Engineer: The target is a response regulator from Dictyobacter, or possibly one domain of it: MPHLELQKTEDTKHTQTTIVIVEDDNSIGLFLTLAFSEETPYRSILVPTAERALKVIESVKPDLFILDYQLPEMDGLQLCHELRMQQDFCETPIILMSANLPHGAFAHLKVTGVAKPFDLDELLDTVDRLLDQ

The starting design is a 72-residue minibinder: SEIEKIIEQIRLLIKAFDSMKPTKENYEKAERILMKLARKAGELGADYDKLARKVRKELYEKYIERLREALQ

The predicted pose of the binder on its target:
Amino acid sequence: MPHLELQKTEDTKHTQTTIVIVEDDNSIGLFLTLAFSEETPYRSILVPTAERALKVIESVKPDLFILDYQLPEMDGLQLCHELRMQQDFCETPIILMSANLPHGAFAHLKVTGVAKPFDLDELLDTVDRLLDQ
Amino acid sequence: SEIEKIIEQIRLLIKAFDSMKPTKENYEKAERILMKLARKAGELGADYDKLARKVRKELYEKYIERLREALQ
Repeated sequence: MPHLELQKTEDTKHTQTTIVIVEDDNSIGLFLTLAFSEETPYRSILVPTAERALKVIESVKPDLFILDYQLPEMDGLQLCHELRMQQDFCETPIILMSANLPHGAFAHLKVTGVAKPFDLDELLDTVDRLLDQ
Repeated sequence: SEIEKIIEQIRLLIKAFDSMKPTKENYEKAERILMKLARKAGELGADYDKLARKVRKELYEKYIERLREALQ
């Protein structure tokens, strides 16, 4: 019995909170992955493009998205729009990271902005607050 | 090799500090993560003392450079 209770690897329905990070810069992406691993109990999945994010959500249901605004091809704001059109993600928290956060134009998309250069504690606190809703 | 992968991760993390606010708190968090990677490389056979000094020097120099720019 103790062995079976410790063996949860086959249970893909384990409720560990999952964050998808969409960031094409390898240095920032790696840093965020390691920071979440060190500072939080959350699982993070890093993808380099909006298209890969849209593919990942076919098999993973993230609890929160962190999107860089500047992405190749489909940018972070376009990805926000695509996510809100899907029933499973119309209310899922989204953090949009940008050097120049657009004012007001995205208020109806229910996204939270984090400025770049960023403060790690601010980002982590924002994630915790949004997941606590 | 695993050591070479860790050294590349260290290089990327030092570069990532360019995208963080140059605060004491952010510097200390970045240093802590970097030093965990340096210890891991040492456990695998790298010269930890040499790597740790290099990492701390490079990160500190970037932090001070960023602070000077912010004060101007």

Where do they meet?

Analyst: The binder's first two helices and connecting loop cover the target's helical residues between Asn26 and Glu39, including hydrophobic Leu30, Phe31 and Leu34, and a second stretch from Pro117 to Glu122. All structures and binding effects here come from computation, not measurement.

Engineer: Would proline in place of Lys21, with leucine in place of Ile33, hurt the binder's grip?

Analyst: Yes, predicted binding is far weaker, and no reliable bound structure emerges. Lys21 makes a backbone hydrogen bond with target Phe118, while Ile33 touches target Phe31, Leu34 and Ala35. Proline lacks a backbone NH and may disrupt the loop pairing.

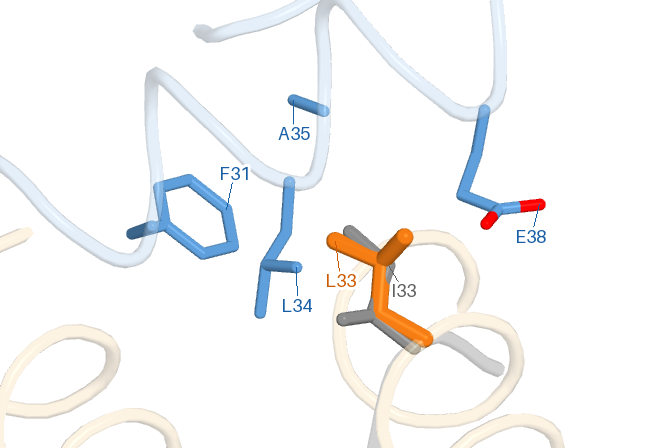
Leucine replacing Ile33 near target Phe31, Leu34, Ala35 and Glu38, with the old side chain gray, the new orange and the target blue. Only one of the repeated predictions is pictured each time, with dashes for its possible hydrogen bonds; the text goes by what most predictions agree on, which may be fewer bonds.

Engineer: Would leucine in place of Ile33, with arginine in place of Glu65, be considered affinity-maturing?

Analyst: Yes, predicted affinity rises, making this the incumbent, the best so far. Leucine keeps isoleucine's contacts and adds target Glu38, perhaps because it branches farther from the backbone. Position 65, in helix 3, has no lasting target contact either way, though arginine could still contribute.

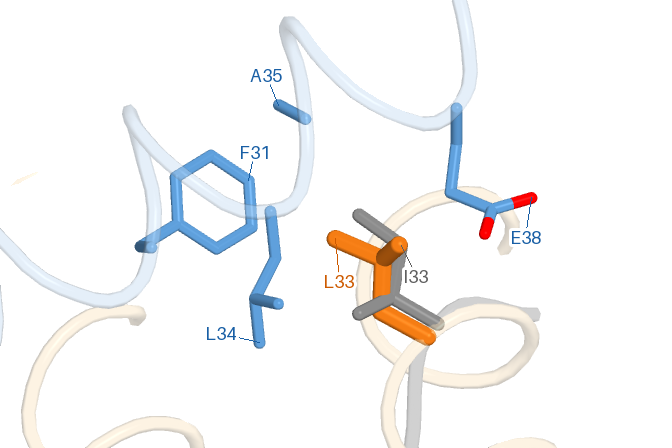
Leucine replacing Ile33 beside target Phe31, Leu34, Ala35 and Glu38.

Engineer: Would asparagine in place of Leu13, with aspartate in place of Ser19, be a gain or a loss?

Analyst: A predicted loss. In helix 1, Leu13 covers target Leu30, Phe31 and Leu34, whereas polar asparagine keeps only Phe31. Aspartate adds target Lys116, and other contacts shift, but probably not enough to offset the lost hydrophobic packing.

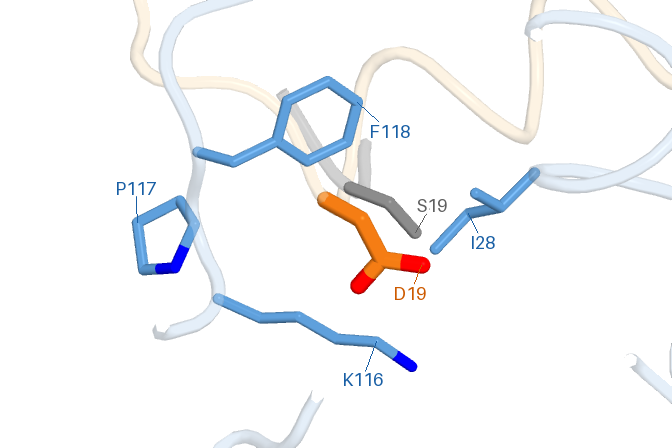
Aspartate replacing Ser19 near target Ile28, Lys116, Pro117 and Phe118.

Engineer: Would phenylalanine in place of Leu13 hurt binding?

Analyst: Yes, the model has it weakening sharply. The ring touches target Phe31 and Leu34 but loses Leu30, suggesting that shape matters here as well as hydrophobicity.

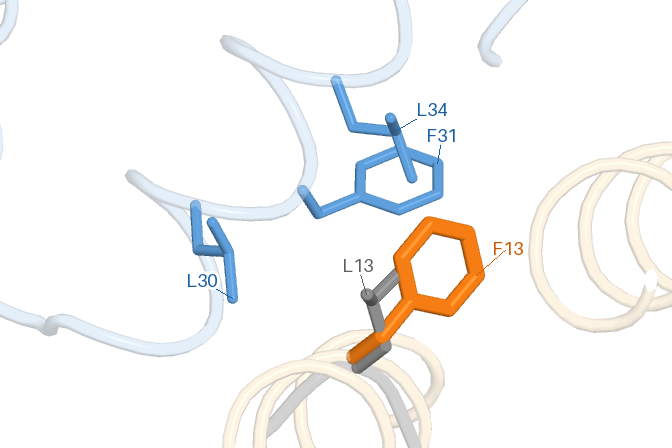
Phenylalanine replacing Leu13 beside target Leu30, Phe31 and Leu34.

Engineer: Would alanine in place of Ser19, with lysine in place of Arg32, mature affinity?

Analyst: Yes, computed affinity improves, and this becomes the incumbent. Alanine keeps serine's contact with target Ile28 and backbone bond to Phe118, and may suit that nonpolar neighbor better. In helix 2, lysine trades arginine's salt bridge to target Glu39 for one to Glu38. Either could be responsible.

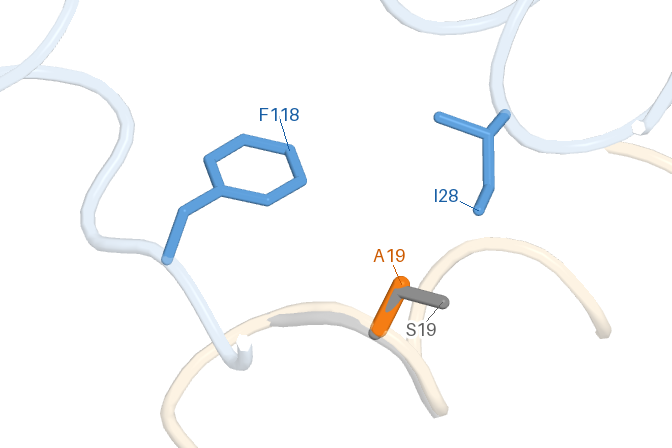
Alanine replacing Ser19 near target Ile28 and Phe118.

Engineer: Would serine in place of Ala19, with glutamate in place of Lys21, be a gain or a loss?

Analyst: A large predicted loss. Both positions keep their contacts, so those don't explain it. Glutamate may be repelled by the target's nearby Asp119 and Glu122.

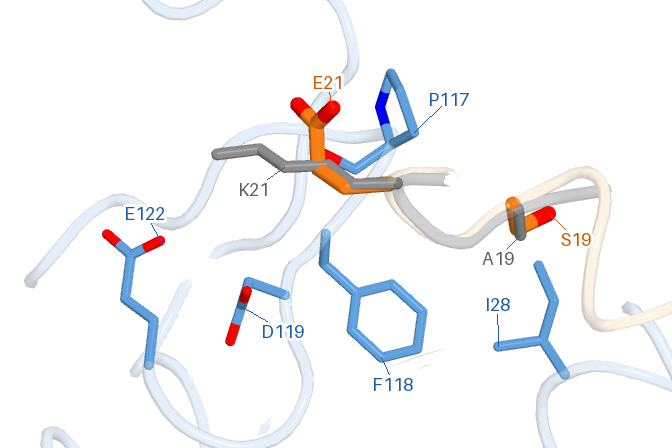
Glutamate replacing Lys21 and serine replacing Ala19 near target Ile28, Phe118, Asp119 and Glu122.

Engineer: Would leucine in place of Met20 hurt the grip?

Analyst: No, it is predicted to improve it, giving a new incumbent. Both loop residues rest against target Phe31 and Phe118. With the partners unchanged, I can only infer that the less flexible leucine fits these rings better.

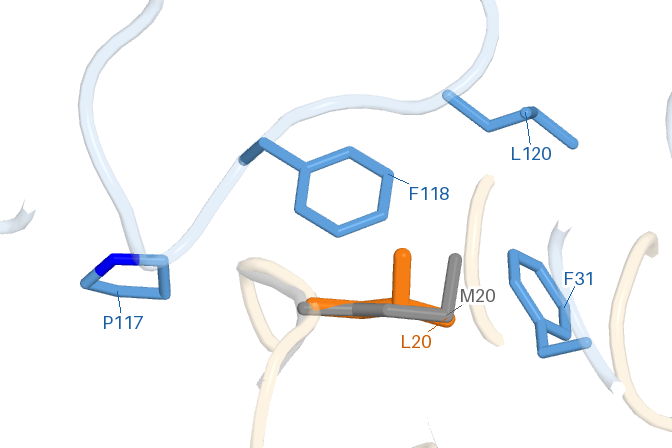
Leucine replacing Met20 among target Phe31, Pro117, Phe118 and Leu120.

Engineer: Would serine in place of Ala19, with valine in place of Leu20, count as affinity-maturing?

Analyst: No, modelled affinity erodes. Both keep their partners, but binder Asn26 loses its hydrogen bond to the target's Phe118 backbone. The shorter valine may seat the loop differently, though serine could share the blame.

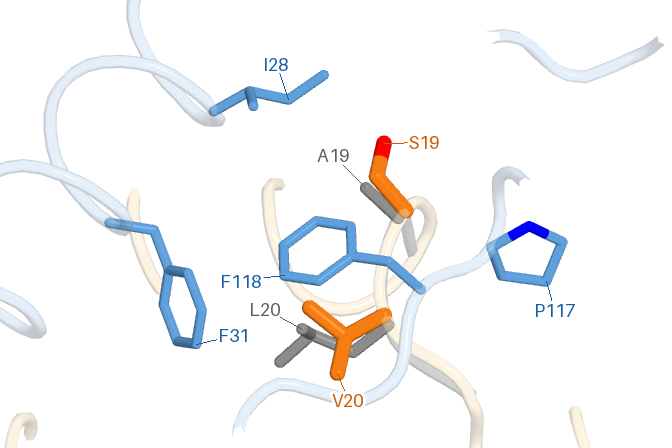
Serine replacing Ala19 and valine replacing Leu20 near target Ile28, Phe31, Pro117 and Phe118.

Engineer: Would serine in place of Ala19, with isoleucine in place of Leu33, be a gain or a loss?

Analyst: A loss, as computed. Serine keeps alanine's contacts, while isoleucine gives up target Glu38. That fits the earlier gains with alanine and leucine, without separating their effects.

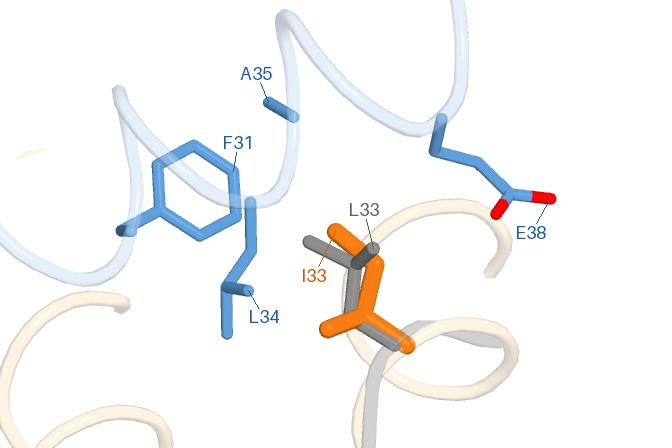
Isoleucine replacing Leu33 beside target Phe31, Leu34, Ala35 and Glu38.

Engineer: Would valine in place of Ala19, with isoleucine in place of Lys21, hurt binding?

Analyst: Yes, predicted binding falls steeply. Valine adds packing on target Phe118, and isoleucine on Asp119. However, the salt bridge Lys21 makes to target Glu122 in the incumbent disappears, as does binder Asn26's bond to Phe118. Lost charge and a crowded loop are both plausible causes.

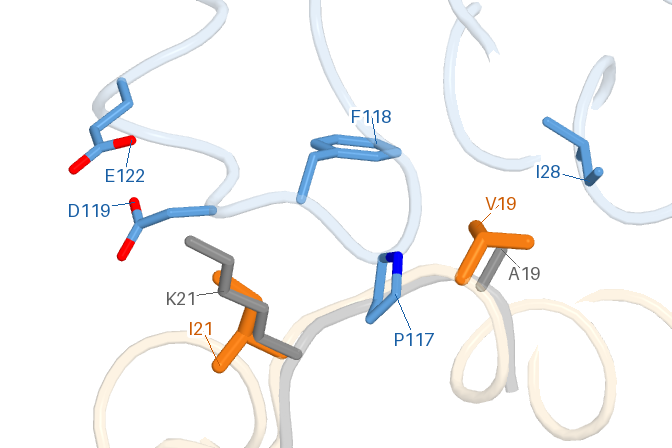
Isoleucine replacing Lys21 and valine replacing Ala19 near target Ile28, Phe118, Asp119 and Glu122.

Engineer: Would tyrosine in place of Ala16, with methionine in place of Lys36, mature affinity?

Analyst: No, predicted affinity drops drastically, with no dependable model of the complex. Ala16 sits against target Ser27 and Phe31, where tyrosine probably lacks room. Methionine also cannot form Lys36's salt bridge to target Glu38.

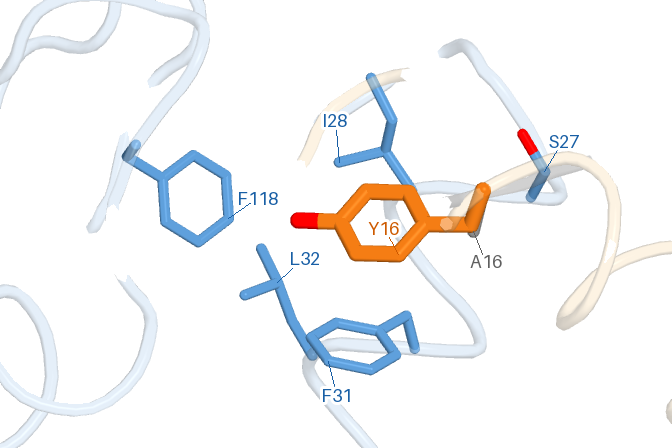
Tyrosine replacing Ala16 near target Ser27, Ile28, Phe31 and Phe118.

Engineer: Would lysine in place of Leu37 be a gain or a loss?

Analyst: Neither, by prediction, so the incumbent stays. Both side chains only graze target Leu34 from helix 2, which probably explains the tolerance.

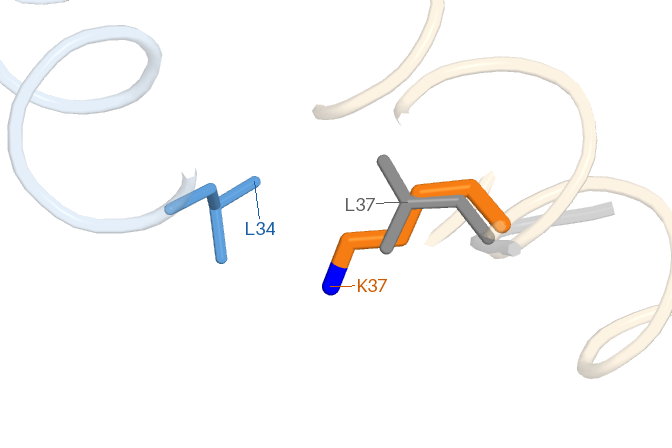
Lysine replacing Leu37 near target Leu34.

Engineer: Would glycine in place of Lys36, with glutamate in place of Arg56, hurt the grip?

Analyst: No, binding is expected to hold steady, and the incumbent remains. Glycine loses the salt bridge to target Glu38, while position 56 stays off the interface. That bridge looks dispensable, which points toward tyrosine in the earlier collapse.

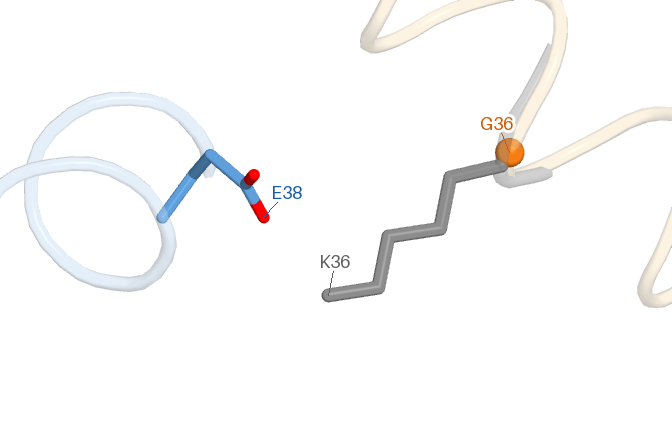
Glycine replacing Lys36 near target Glu38.

Engineer: Would glutamate in place of Arg56, alone, be affinity-maturing?

Analyst: No, computed affinity stays flat and the substitution isn't kept. Neither residue makes lasting target contact from helix 3, so it is unlikely to have masked a cost from glycine.

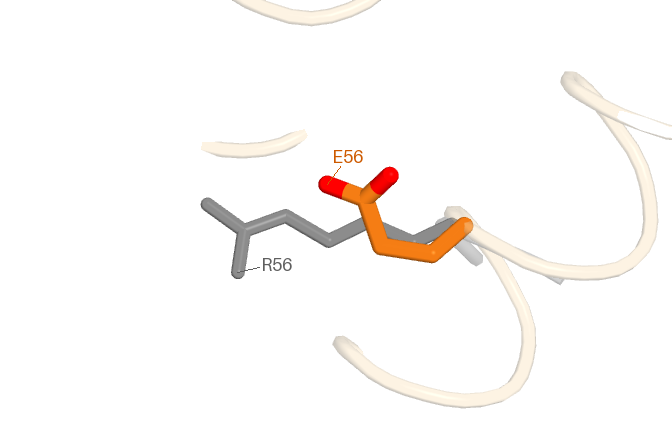
Glutamate replacing Arg56, with no target residue close enough to draw.

Engineer: Would phenylalanine in place of Lys29 be a gain or a loss?

Analyst: Neither in the predictions, leaving the incumbent unchanged. This helix 2 position loses salt bridges to target Glu39 and Asp121 but keeps Leu120 and packs against Phe31, Ala35 and Glu39. Binder Lys32 picks up a bridge to Glu39, while binder Leu33 loses Ala35. The exchanges seem to balance.

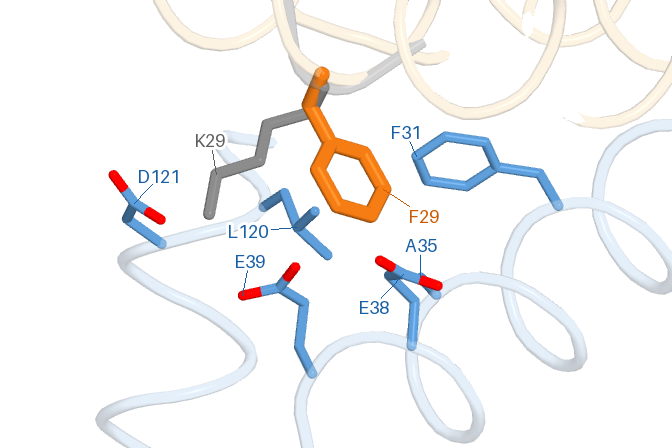
Phenylalanine replacing Lys29 near target Phe31, Ala35, Glu39, Leu120 and Asp121.

Engineer: Would tyrosine in place of Leu13, with leucine in place of Lys21, hurt binding?

Analyst: Yes, it is predicted to weaken greatly. Tyrosine keeps Leu13's partners and hydrogen-bonds to the target's Leu30 backbone, but binder Gln9 and Leu12 lose Leu30, suggesting the ring displaces helix 1. Leucine gains target Asp119 but forfeits the Glu122 bridge. Either could be costly.

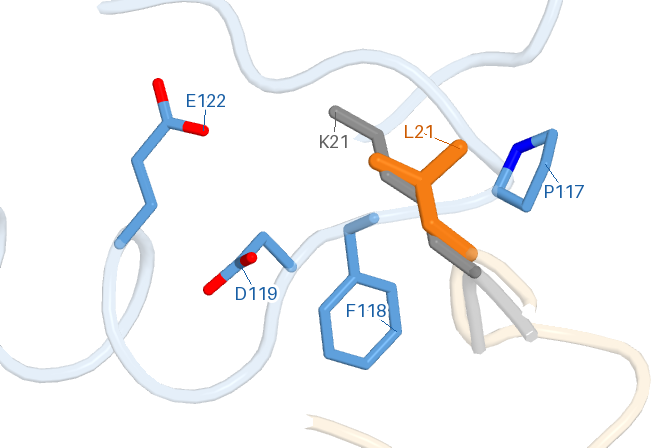
Leucine replacing Lys21 near target Pro117, Phe118, Asp119 and Glu122.

Engineer: Which design comes out best overall?

Analyst: The one carrying Ala19, Leu20, Lys32, Leu33 and Arg65, predicted to bind far better than the start, with a confidently modelled interface: SEIEKIIEQIRLLIKAFDALKPTKENYEKAEKLLMKLARKAGELGADYDKLARKVRKELYEKYIRRLREALQ

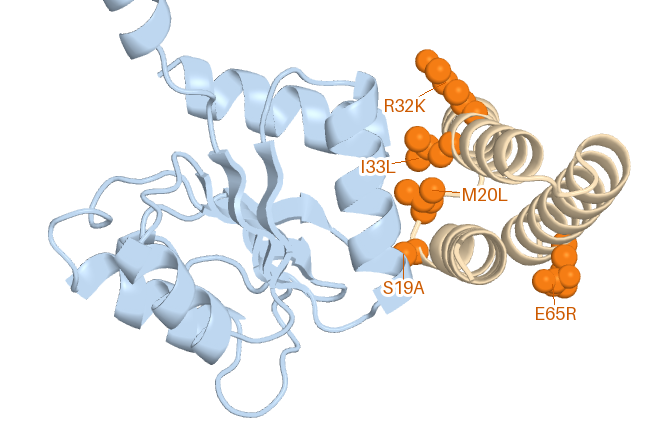
The final complex, with the target pale blue, the binder pale orange and side chains differing from the start as orange spheres.

Engineer: What does this target want from a binder?

Analyst: The predictions favor leucines at binder positions 13, 20 and 33, surrounding target Phe31, and small alanines at 16 and 19. They favor a backbone that pairs with target Phe118 through positions 19 and 21, supported by Asn26, and lysines at 21 and 32 facing the target's acidic residues. Only the preferences at 13 and 20 rest on single substitutions; the others are less certain. Positions 29, 36, 37 and 56 appear tolerant. The changes to avoid, as modelled, are rings or asparagine at 13, bulk at 16, valine at 20 and replacing Lys21, since every design lacking that lysine fares far worse.